# Side-chain changes in a minibinder against a GST N-terminal domain

The target is a GST N-terminal domain-containing protein from unclassified Candidatus Omnitrophota, possibly a single domain of it: MLELFHFEDCPYCQKVRRKLEALDVSYLSHPSPGGSIKREFLNRFMPDLQFPLLVDVEKNIFMFESDDICNYLEKTYAKSK

The starting design is a 90-residue minibinder: QELDLSAFLDSGESAEFILEDYGNRAARIKVFAYLLRELEQFPDYRIRVFSEDENSETWAIEFTRNGKPHVLYVKLRKDGSFSLRKEEKQ

The predicted pose of the binder on its target:
């Protein structure tokens, strides 16, 4: 299961969302808009949290940085040839 | 120590989970990502600030499970440690 912590008007998040769409990969969305109580909660319990945050549950990993995330998704979930 | 939310919720009226490895950013992210994923099974879940003092901050997560209201208290201490405590209405 893939999970994405993101918010709508984040350009880096959009890069990751478009990669997931291009790869035809489903994921659990964790919307985290600025000013929301959920964002405040995340900021208090995960200081230095950056968006987007990708969590790959089956691999037991997480990562930040949209370019690194997109490279990981392509390497790991691109359909076989 | 690993958190199993269903086992934690089923463990009795009062239970506490403590993450002692509070300097470990990866452990925090994994525990809280897990917690938020599990809470999505409760579509009515709500997060709010519960209390704050000089040394700690407590947040409440409210939801309905099997027709019963539940509250999870998530407490963050200044040293970065946190605990998860549950209560059901007595």
């Amino acid at each position: 299961m893939l999970e994405l912590f993101h918010f709508e008007d984040c350009p880096y998040c959009q890069k990751v969302r478009r990669k997931l769409e291009a790869l035809d990969v489903s994921y659990l969305s964790h919307p985290s808009p600025g000013g929301s109580i959920k964002r405040e909660f995340l900021n208090r319990f995960m200081p230095d949290l950056q968006f987007p945050l990708l969590v790959d549950v089956e691999k037991n990993i997480f990562m930040f940085e949209s370019d690194d995330i997109c490279n990981y998704l392509e390497k790991t979930y691109a359909k076989s040839k | 120590q690993e958190l199993d939310l269903s086992a934690f919720l089923d463990s009795g009226e009062s239970a506490e989970f403590i993450l002692e490895d509070y300097g470990n950013r990866a452990a925090r992210i994994k525990v809280f990502a897990y917690l938020l994923r599990e809470l999505e099974q409760f579509p009515d879940y709500r997060i709010r600030v519960f209390s704050e003092d000089e040394n700690s901050e407590t947040w409440a997560i409210e939801f309905t499970r099997n027709g019963k209201p539940h509250v999870l208290y998530v407490k963050l201490r200044k040293d970065g440690s946190f605990s998860l405590r549950k209560e059901e209405k007595q």

The site on the target combines a helical stretch bearing Phe41, Leu42 and Phe45, a loop containing Met46, Pro47 and Asp48, and a neighbouring surface that includes Phe5, Phe62 and Phe64. Charged residues such as Glu3, Lys38 and Arg44 border these hydrophobic groups. The binder meets the site with its second helix and several strands.

All structures and binding outcomes here are computed predictions, and none has been measured experimentally. Each round alters the binder, starting from the best design so far, and is judged against that design.

## Round 1: I47V + I61V

In the binder's sheet, Ile47 rests against target Ile37, Lys38 and Phe41, while Ile61 only grazes Phe41. The prediction for shortening both to valine is far weaker binding. No reliable pose emerges. Each change removes a methyl group, which may loosen the packing around target Phe41.

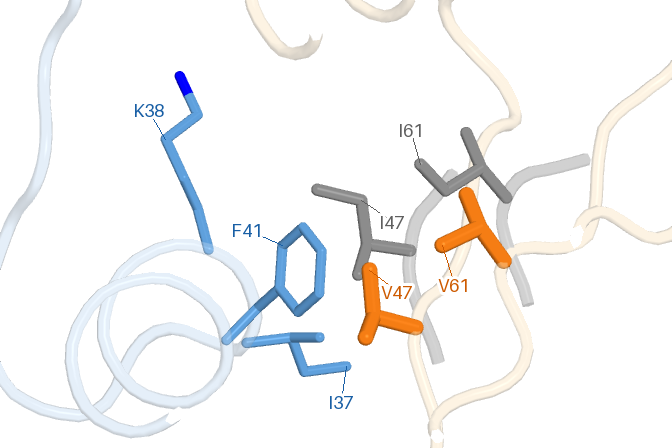
I47V + I61V near target Ile37, Lys38 and Phe41, with old side chains gray, new ones orange and target residues blue. Only one of the repeated predictions is pictured each time, with dashes for its possible hydrogen bonds; the text counts only contacts that most of the models share.

## Round 2: I47V + E57Q

I47V now accompanies a change to binder Glu57, which forms a salt bridge with target Arg44. With this pair built in, the target is expected to find a much looser partner. The model again cannot place the binder confidently. Glutamine lacks the bridge's negative charge, but the shared I47V could explain both rounds.

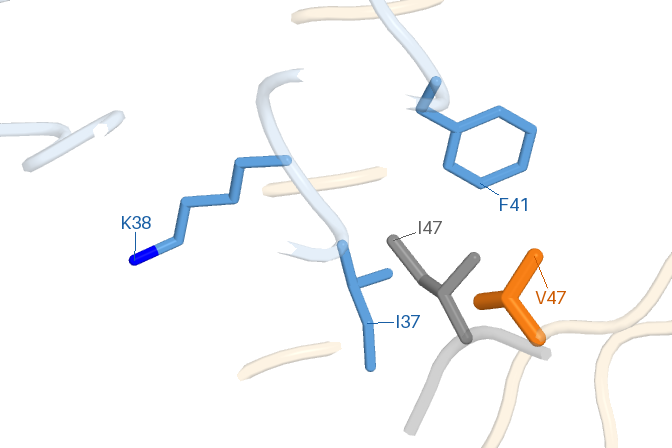
I47V beside target Ile37, Lys38 and Phe41.

## Round 3: F32L

Binder Phe32, on the second helix, lies against target Phe41, Phe45 and Met46. F32L moves predicted binding essentially nowhere and is not kept. Leucine touches target Leu42 and Phe45, suggesting that an aliphatic side chain can serve here as well as a ring.

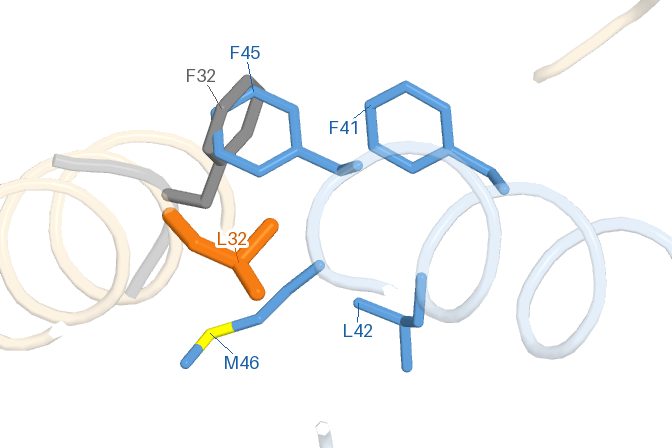
F32L among target Phe41, Leu42, Phe45 and Met46.

## Round 4: R28L

Binder Arg28 hydrogen-bonds to the backbone of target Phe45 and leans on Pro47. With R28L, modelled binding deteriorates sharply, leaving no dependable pose. Leucine's side chain cannot donate a hydrogen bond and has less reach, either of which may matter.

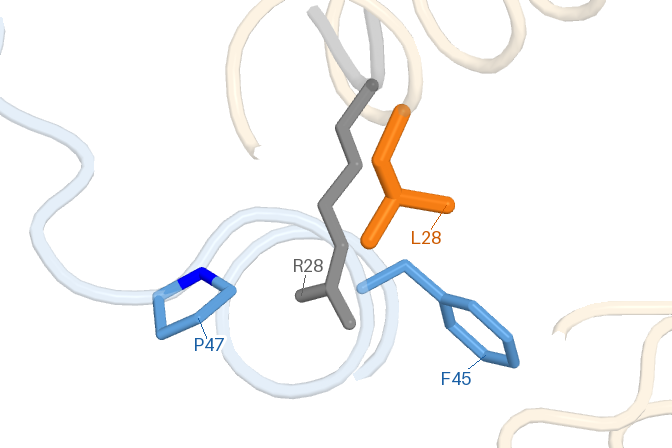
R28L, overlaid on the earlier design's pose, near target Phe45 and Pro47.

## Round 5: I29S

Binder Ile29 nestles among target Met46, Phe62 and Phe64. For I29S, the computed verdict is far worse, and the binding arrangement becomes uncertain. Small, polar serine probably leaves this hydrophobic patch unfilled.

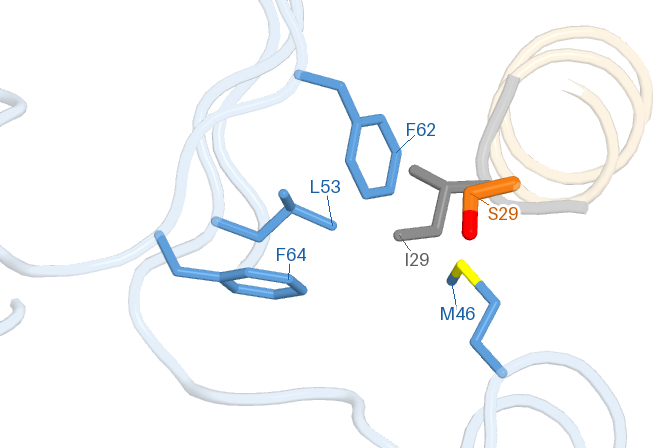
I29S near target Met46, Leu53, Phe62 and Phe64.

## Round 6: L84F

Leu84, on the binder's fifth strand, has no persistent contact with the target. Phenylalanine here is predicted to make the binder a tighter partner, and L84F is carried forward. The new ring also stays clear of the target, although binder Arg28 gains packing against target Phe45. The contacts do not explain the gain, which may arise within the binder's fold.

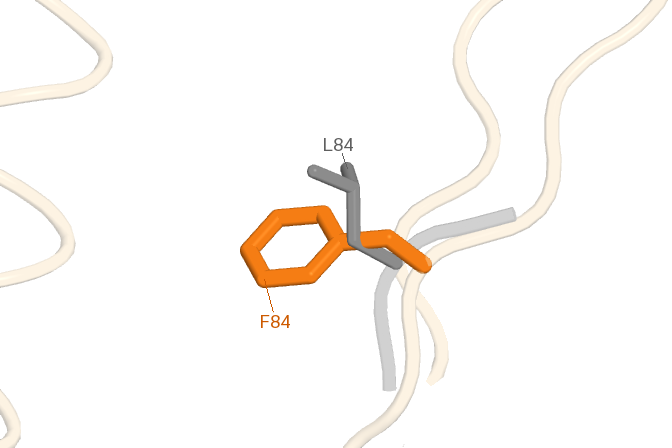
L84F, with no target residue close enough to be drawn.

## Round 7: F32L + V49F

F32L returns alongside a change to binder Val49, which just brushes target Ile37. Together they push predicted binding downward. Leu32 again meets target Leu42 and Phe45, while Phe49 finds no lasting contact. Since F32L alone was neutral in round 3, the bulky ring at position 49 is the likelier cause.

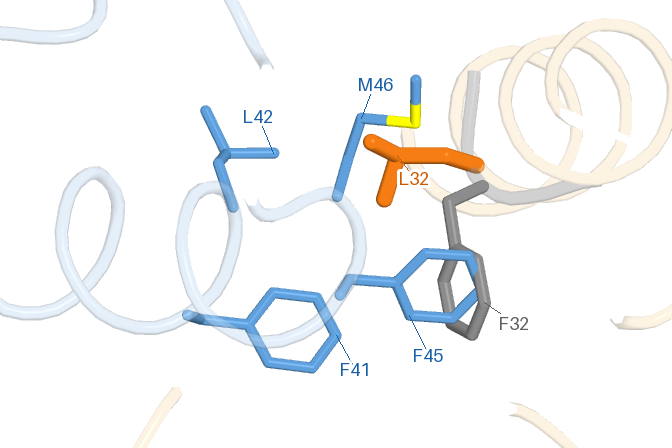
F32L beside target Phe41, Leu42, Phe45 and Met46.

## Round 8: R28D + R37M

Binder Arg28 holds target Phe45 and Pro47, while binder Arg37 pairs with target Glu3 and touches Leu28 and Val57. Replacing both makes computed binding fall far below the best design so far. No trustworthy pose remains. Losing a backbone hydrogen bond and a salt bridge together is a plausible cause.

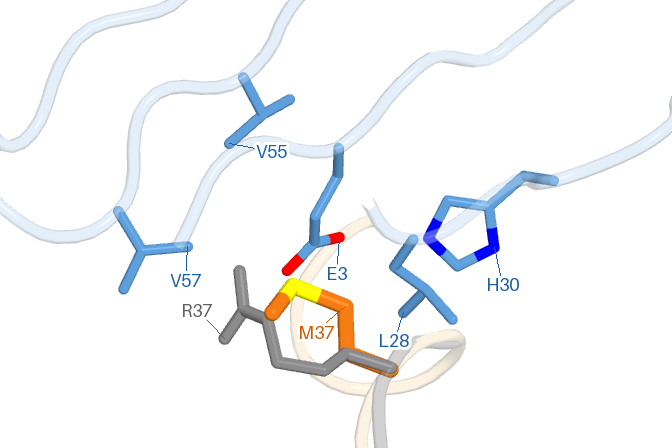
R37M, overlaid on the earlier design's pose, near target Glu3, Leu28 and Val57.

## Round 9: F32L + L36M

F32L is now paired with a change one helical turn away, where binder Leu36 contacts target Phe5, Phe41 and Leu42. The prediction is better binding, and both changes are kept. Met36 retains those partners and adds target Lys38, while Leu32 meets Leu42 and Phe45. Methionine's flexible reach probably helps, though it is never tested without F32L.

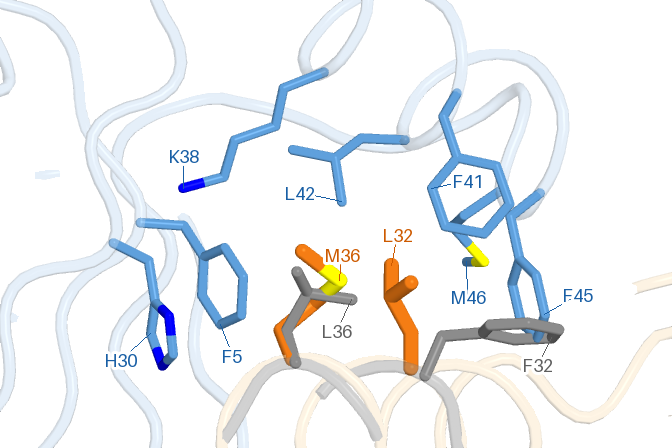
F32L + L36M among target Phe5, Lys38, Phe41, Leu42 and Phe45.

## Round 10: A26L + Y34V

On the binder's helix, Ala26 lightly touches target Phe62, and Tyr34 has no regular partner. With both changes, the target is expected to find an essentially unchanged partner, so neither is retained. Leu26 packs against target Phe62 and Val34 against Val57, but binder Ala33 loses target Phe5, perhaps offsetting these additions.

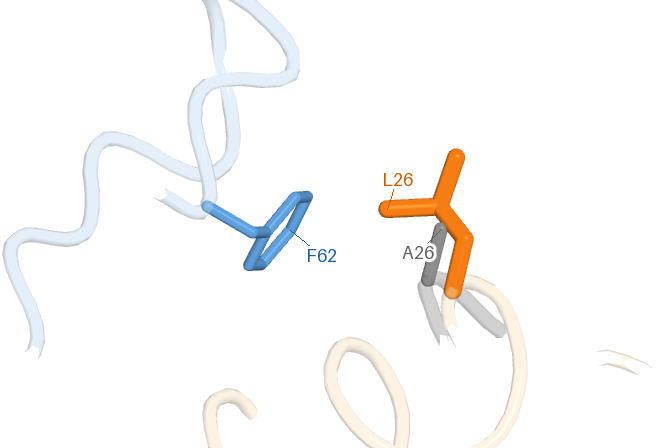
A26L beside target Phe62.

## Round 11: Y45F + F82E

The binder's loop residue Tyr45 skims target Lys38, and its strand residue Phe82 rests on target Phe45. These changes lower predicted binding. The new loop phenylalanine makes no stable contact, and Glu82 scarcely reaches target Phe45. A charge probably suits that aromatic surface poorly, although losing the tyrosine hydroxyl may also contribute.

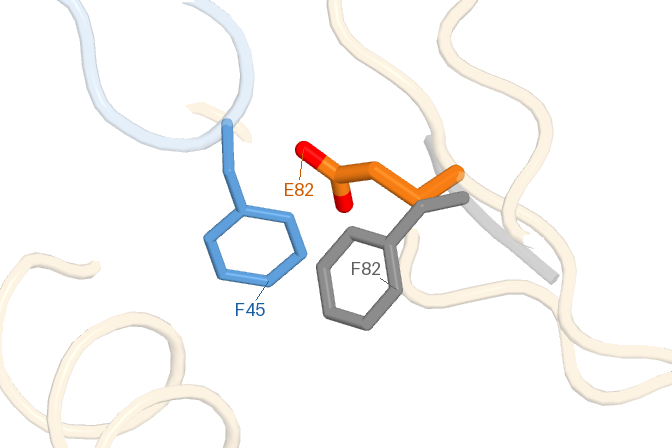
F82E beside target Phe45.

## Round 12: R48I + W59I

Binder Arg48 has marginal contact with target Ile37, whereas binder Trp59 spans target Ile37, Glu40, Phe41 and Arg44. With isoleucine at both positions, modelled binding deteriorates greatly. Ile48 has no consistent partner, and Ile59 keeps only target Phe41. Losing tryptophan's broad face is the likelier explanation.

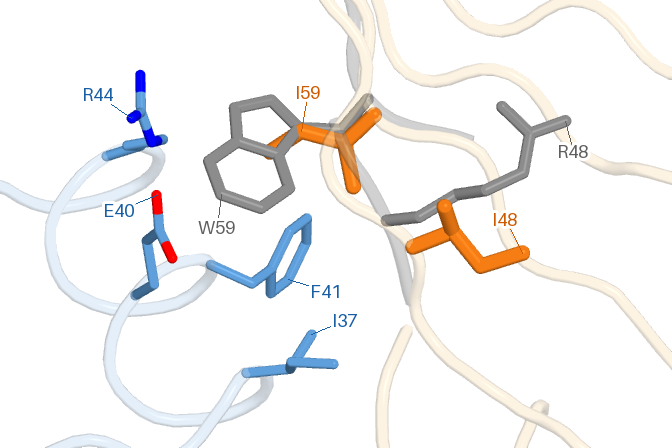
R48I + W59I near target Ile37, Glu40, Phe41 and Arg44.

## Round 13: R25E + R28F

Binder Arg25 lies against target Met46 and Phe64, while binder Arg28 contacts target Met46 and hydrogen-bonds to the Phe45 backbone. The computed verdict on this pair is far worse. Glu25 brings negative charge close to target Asp48, and Phe28 hardly touches target Phe45. Repulsion and the missing hydrogen bond may both contribute.

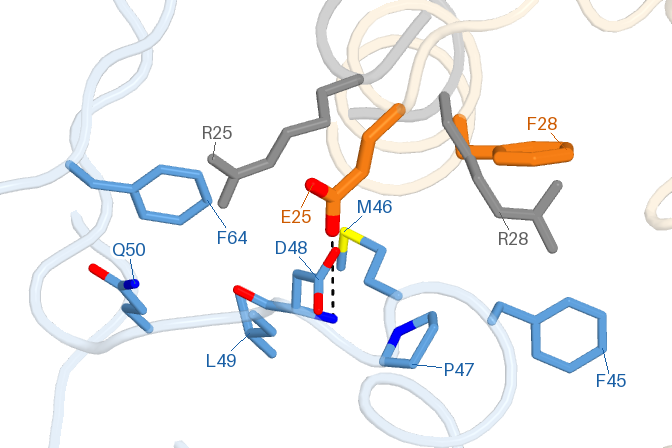
R25E + R28F near target Phe45, Met46, Asp48 and Phe64.

## Round 14: Y45E + F82W

Binder Tyr45, at the edge of target Lys38, and binder Phe82, against target Phe45, are changed again. The result is predicted to be a much looser partner. Glu45 makes no sustained contact, and Trp82 still covers target Phe45, but binder Arg28 and Arg37 lose packing against target Phe45 and Glu3, respectively. The larger ring may shift the interface, though the contacts leave the cause unclear.

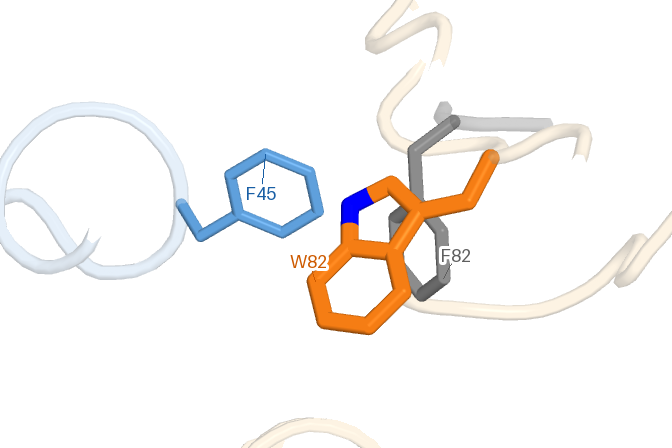
F82W beside target Phe45.

## Round 15: R28N + R37Y

Binder Arg28 bonds to the backbone of target Phe45, and binder Arg37 forms its salt bridge with target Glu3. The two changes drive predicted binding steeply downward. Asn28 loses steady contact, while Tyr37 touches target Met1 and Leu28 without the bridge. Asparagine can donate hydrogen bonds, so its shorter reach may be the problem.

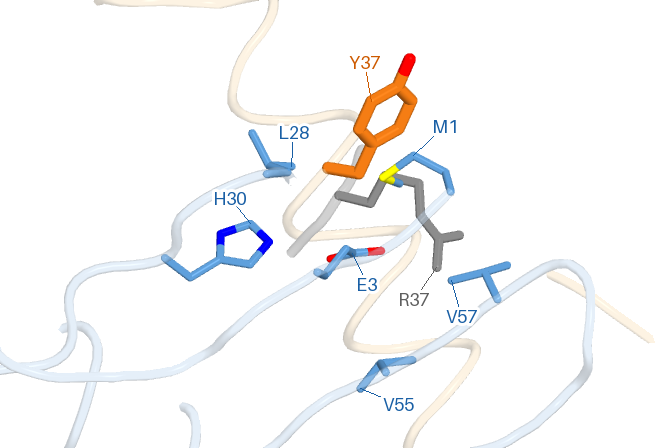
R37Y near target Met1, Glu3 and Leu28.

## Round 16: L32I + V74A

Binder Leu32 contacts target Leu42 and Phe45, and Val74, on the binder's fourth strand, contacts target Phe41 and Phe45. With L32I + V74A, modelled binding improves over the best design so far, and both are adopted. Ile32 meets target Phe45 and Met46, while Ala74 keeps only Phe45. Binder Arg25, Arg28 and Ile29 all gain contact with target Pro47, suggesting that the helix settles differently against the loop.

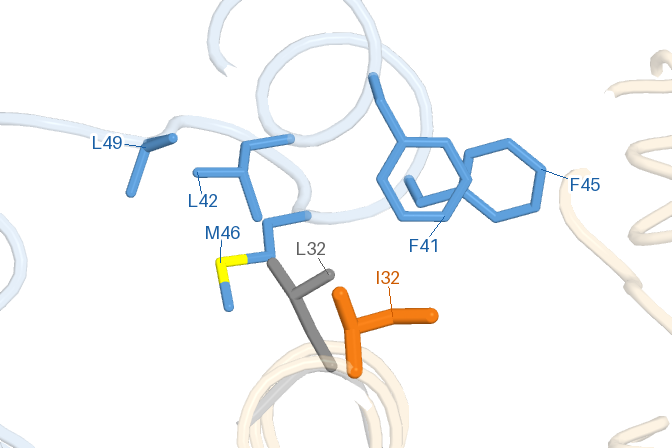
L32I among target Phe41, Leu42, Phe45 and Met46.

## Round 17: I32L + E62S

Binder Ile32 sits against target Phe45 and Met46, whereas binder Glu62 has no settled target contact. The prediction for this pair is weaker binding. Leu32 adds target Phe41, and Ser62 remains uninvolved. However, binder Arg25 loses its salt bridge with target Asp48, and binder Ile29 loses target Met46 and Pro47. Isoleucine may position the helix better, but E62S could also be responsible.

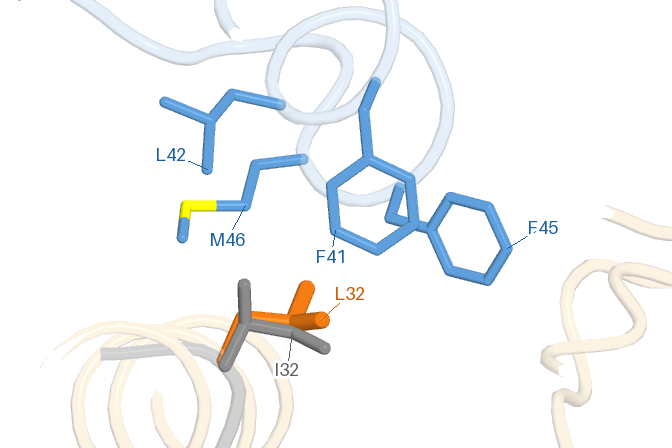
I32L among target Phe41, Leu42, Phe45 and Met46.

## The resulting design

The best design overall comes from round 16 and carries F32I + L36M + V74A + L84F. It has a confidently modelled interface and is predicted to bind far better than the start.

Its sequence is: QELDLSAFLDSGESAEFILEDYGNRAARIKVIAYLMRELEQFPDYRIRVFSEDENSETWAIEFTRNGKPHVLYAKLRKDGSFSFRKEEKQ

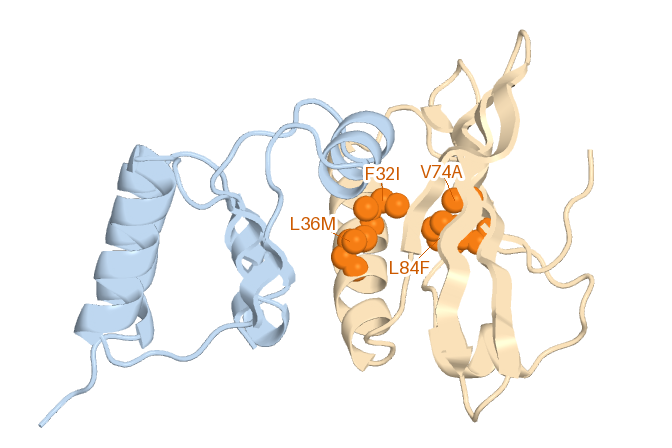
The final complex, with the target pale blue, the binder pale orange and side chains that differ from the start as orange spheres.

## What the target wants

The predictions favor a hydrophobic centre on the binder's helix: Ile29 against target Met46, Pro47, Phe62 and Phe64, Ile32 against Phe45 and Met46, and flexible Met36 between Phe5, Lys38, Phe41 and Leu42. From the sheet, binder Ile47 and broad, aromatic Trp59 cover the target's helix, while Ala74, Leu76 and Phe82 surround target Phe45. Binder Phe84 appears to help indirectly.

At the rim, they favor complementary charges, with binder Arg25 facing target Asp48, Arg37 facing Glu3, and Glu57 facing Arg44. Binder Arg28 is also worth keeping beside target Pro47, since every variant replacing it is predicted to bind far worse, even though its backbone hydrogen bond is absent from the final model.

The clearest changes to avoid are serine at binder position 29 and leucine at 28. Evidence from paired changes also argues against shrinking binder Ile47 or Trp59, replacing Tyr45 or Phe82, enlarging Val49, or placing negative charge near target Asp48.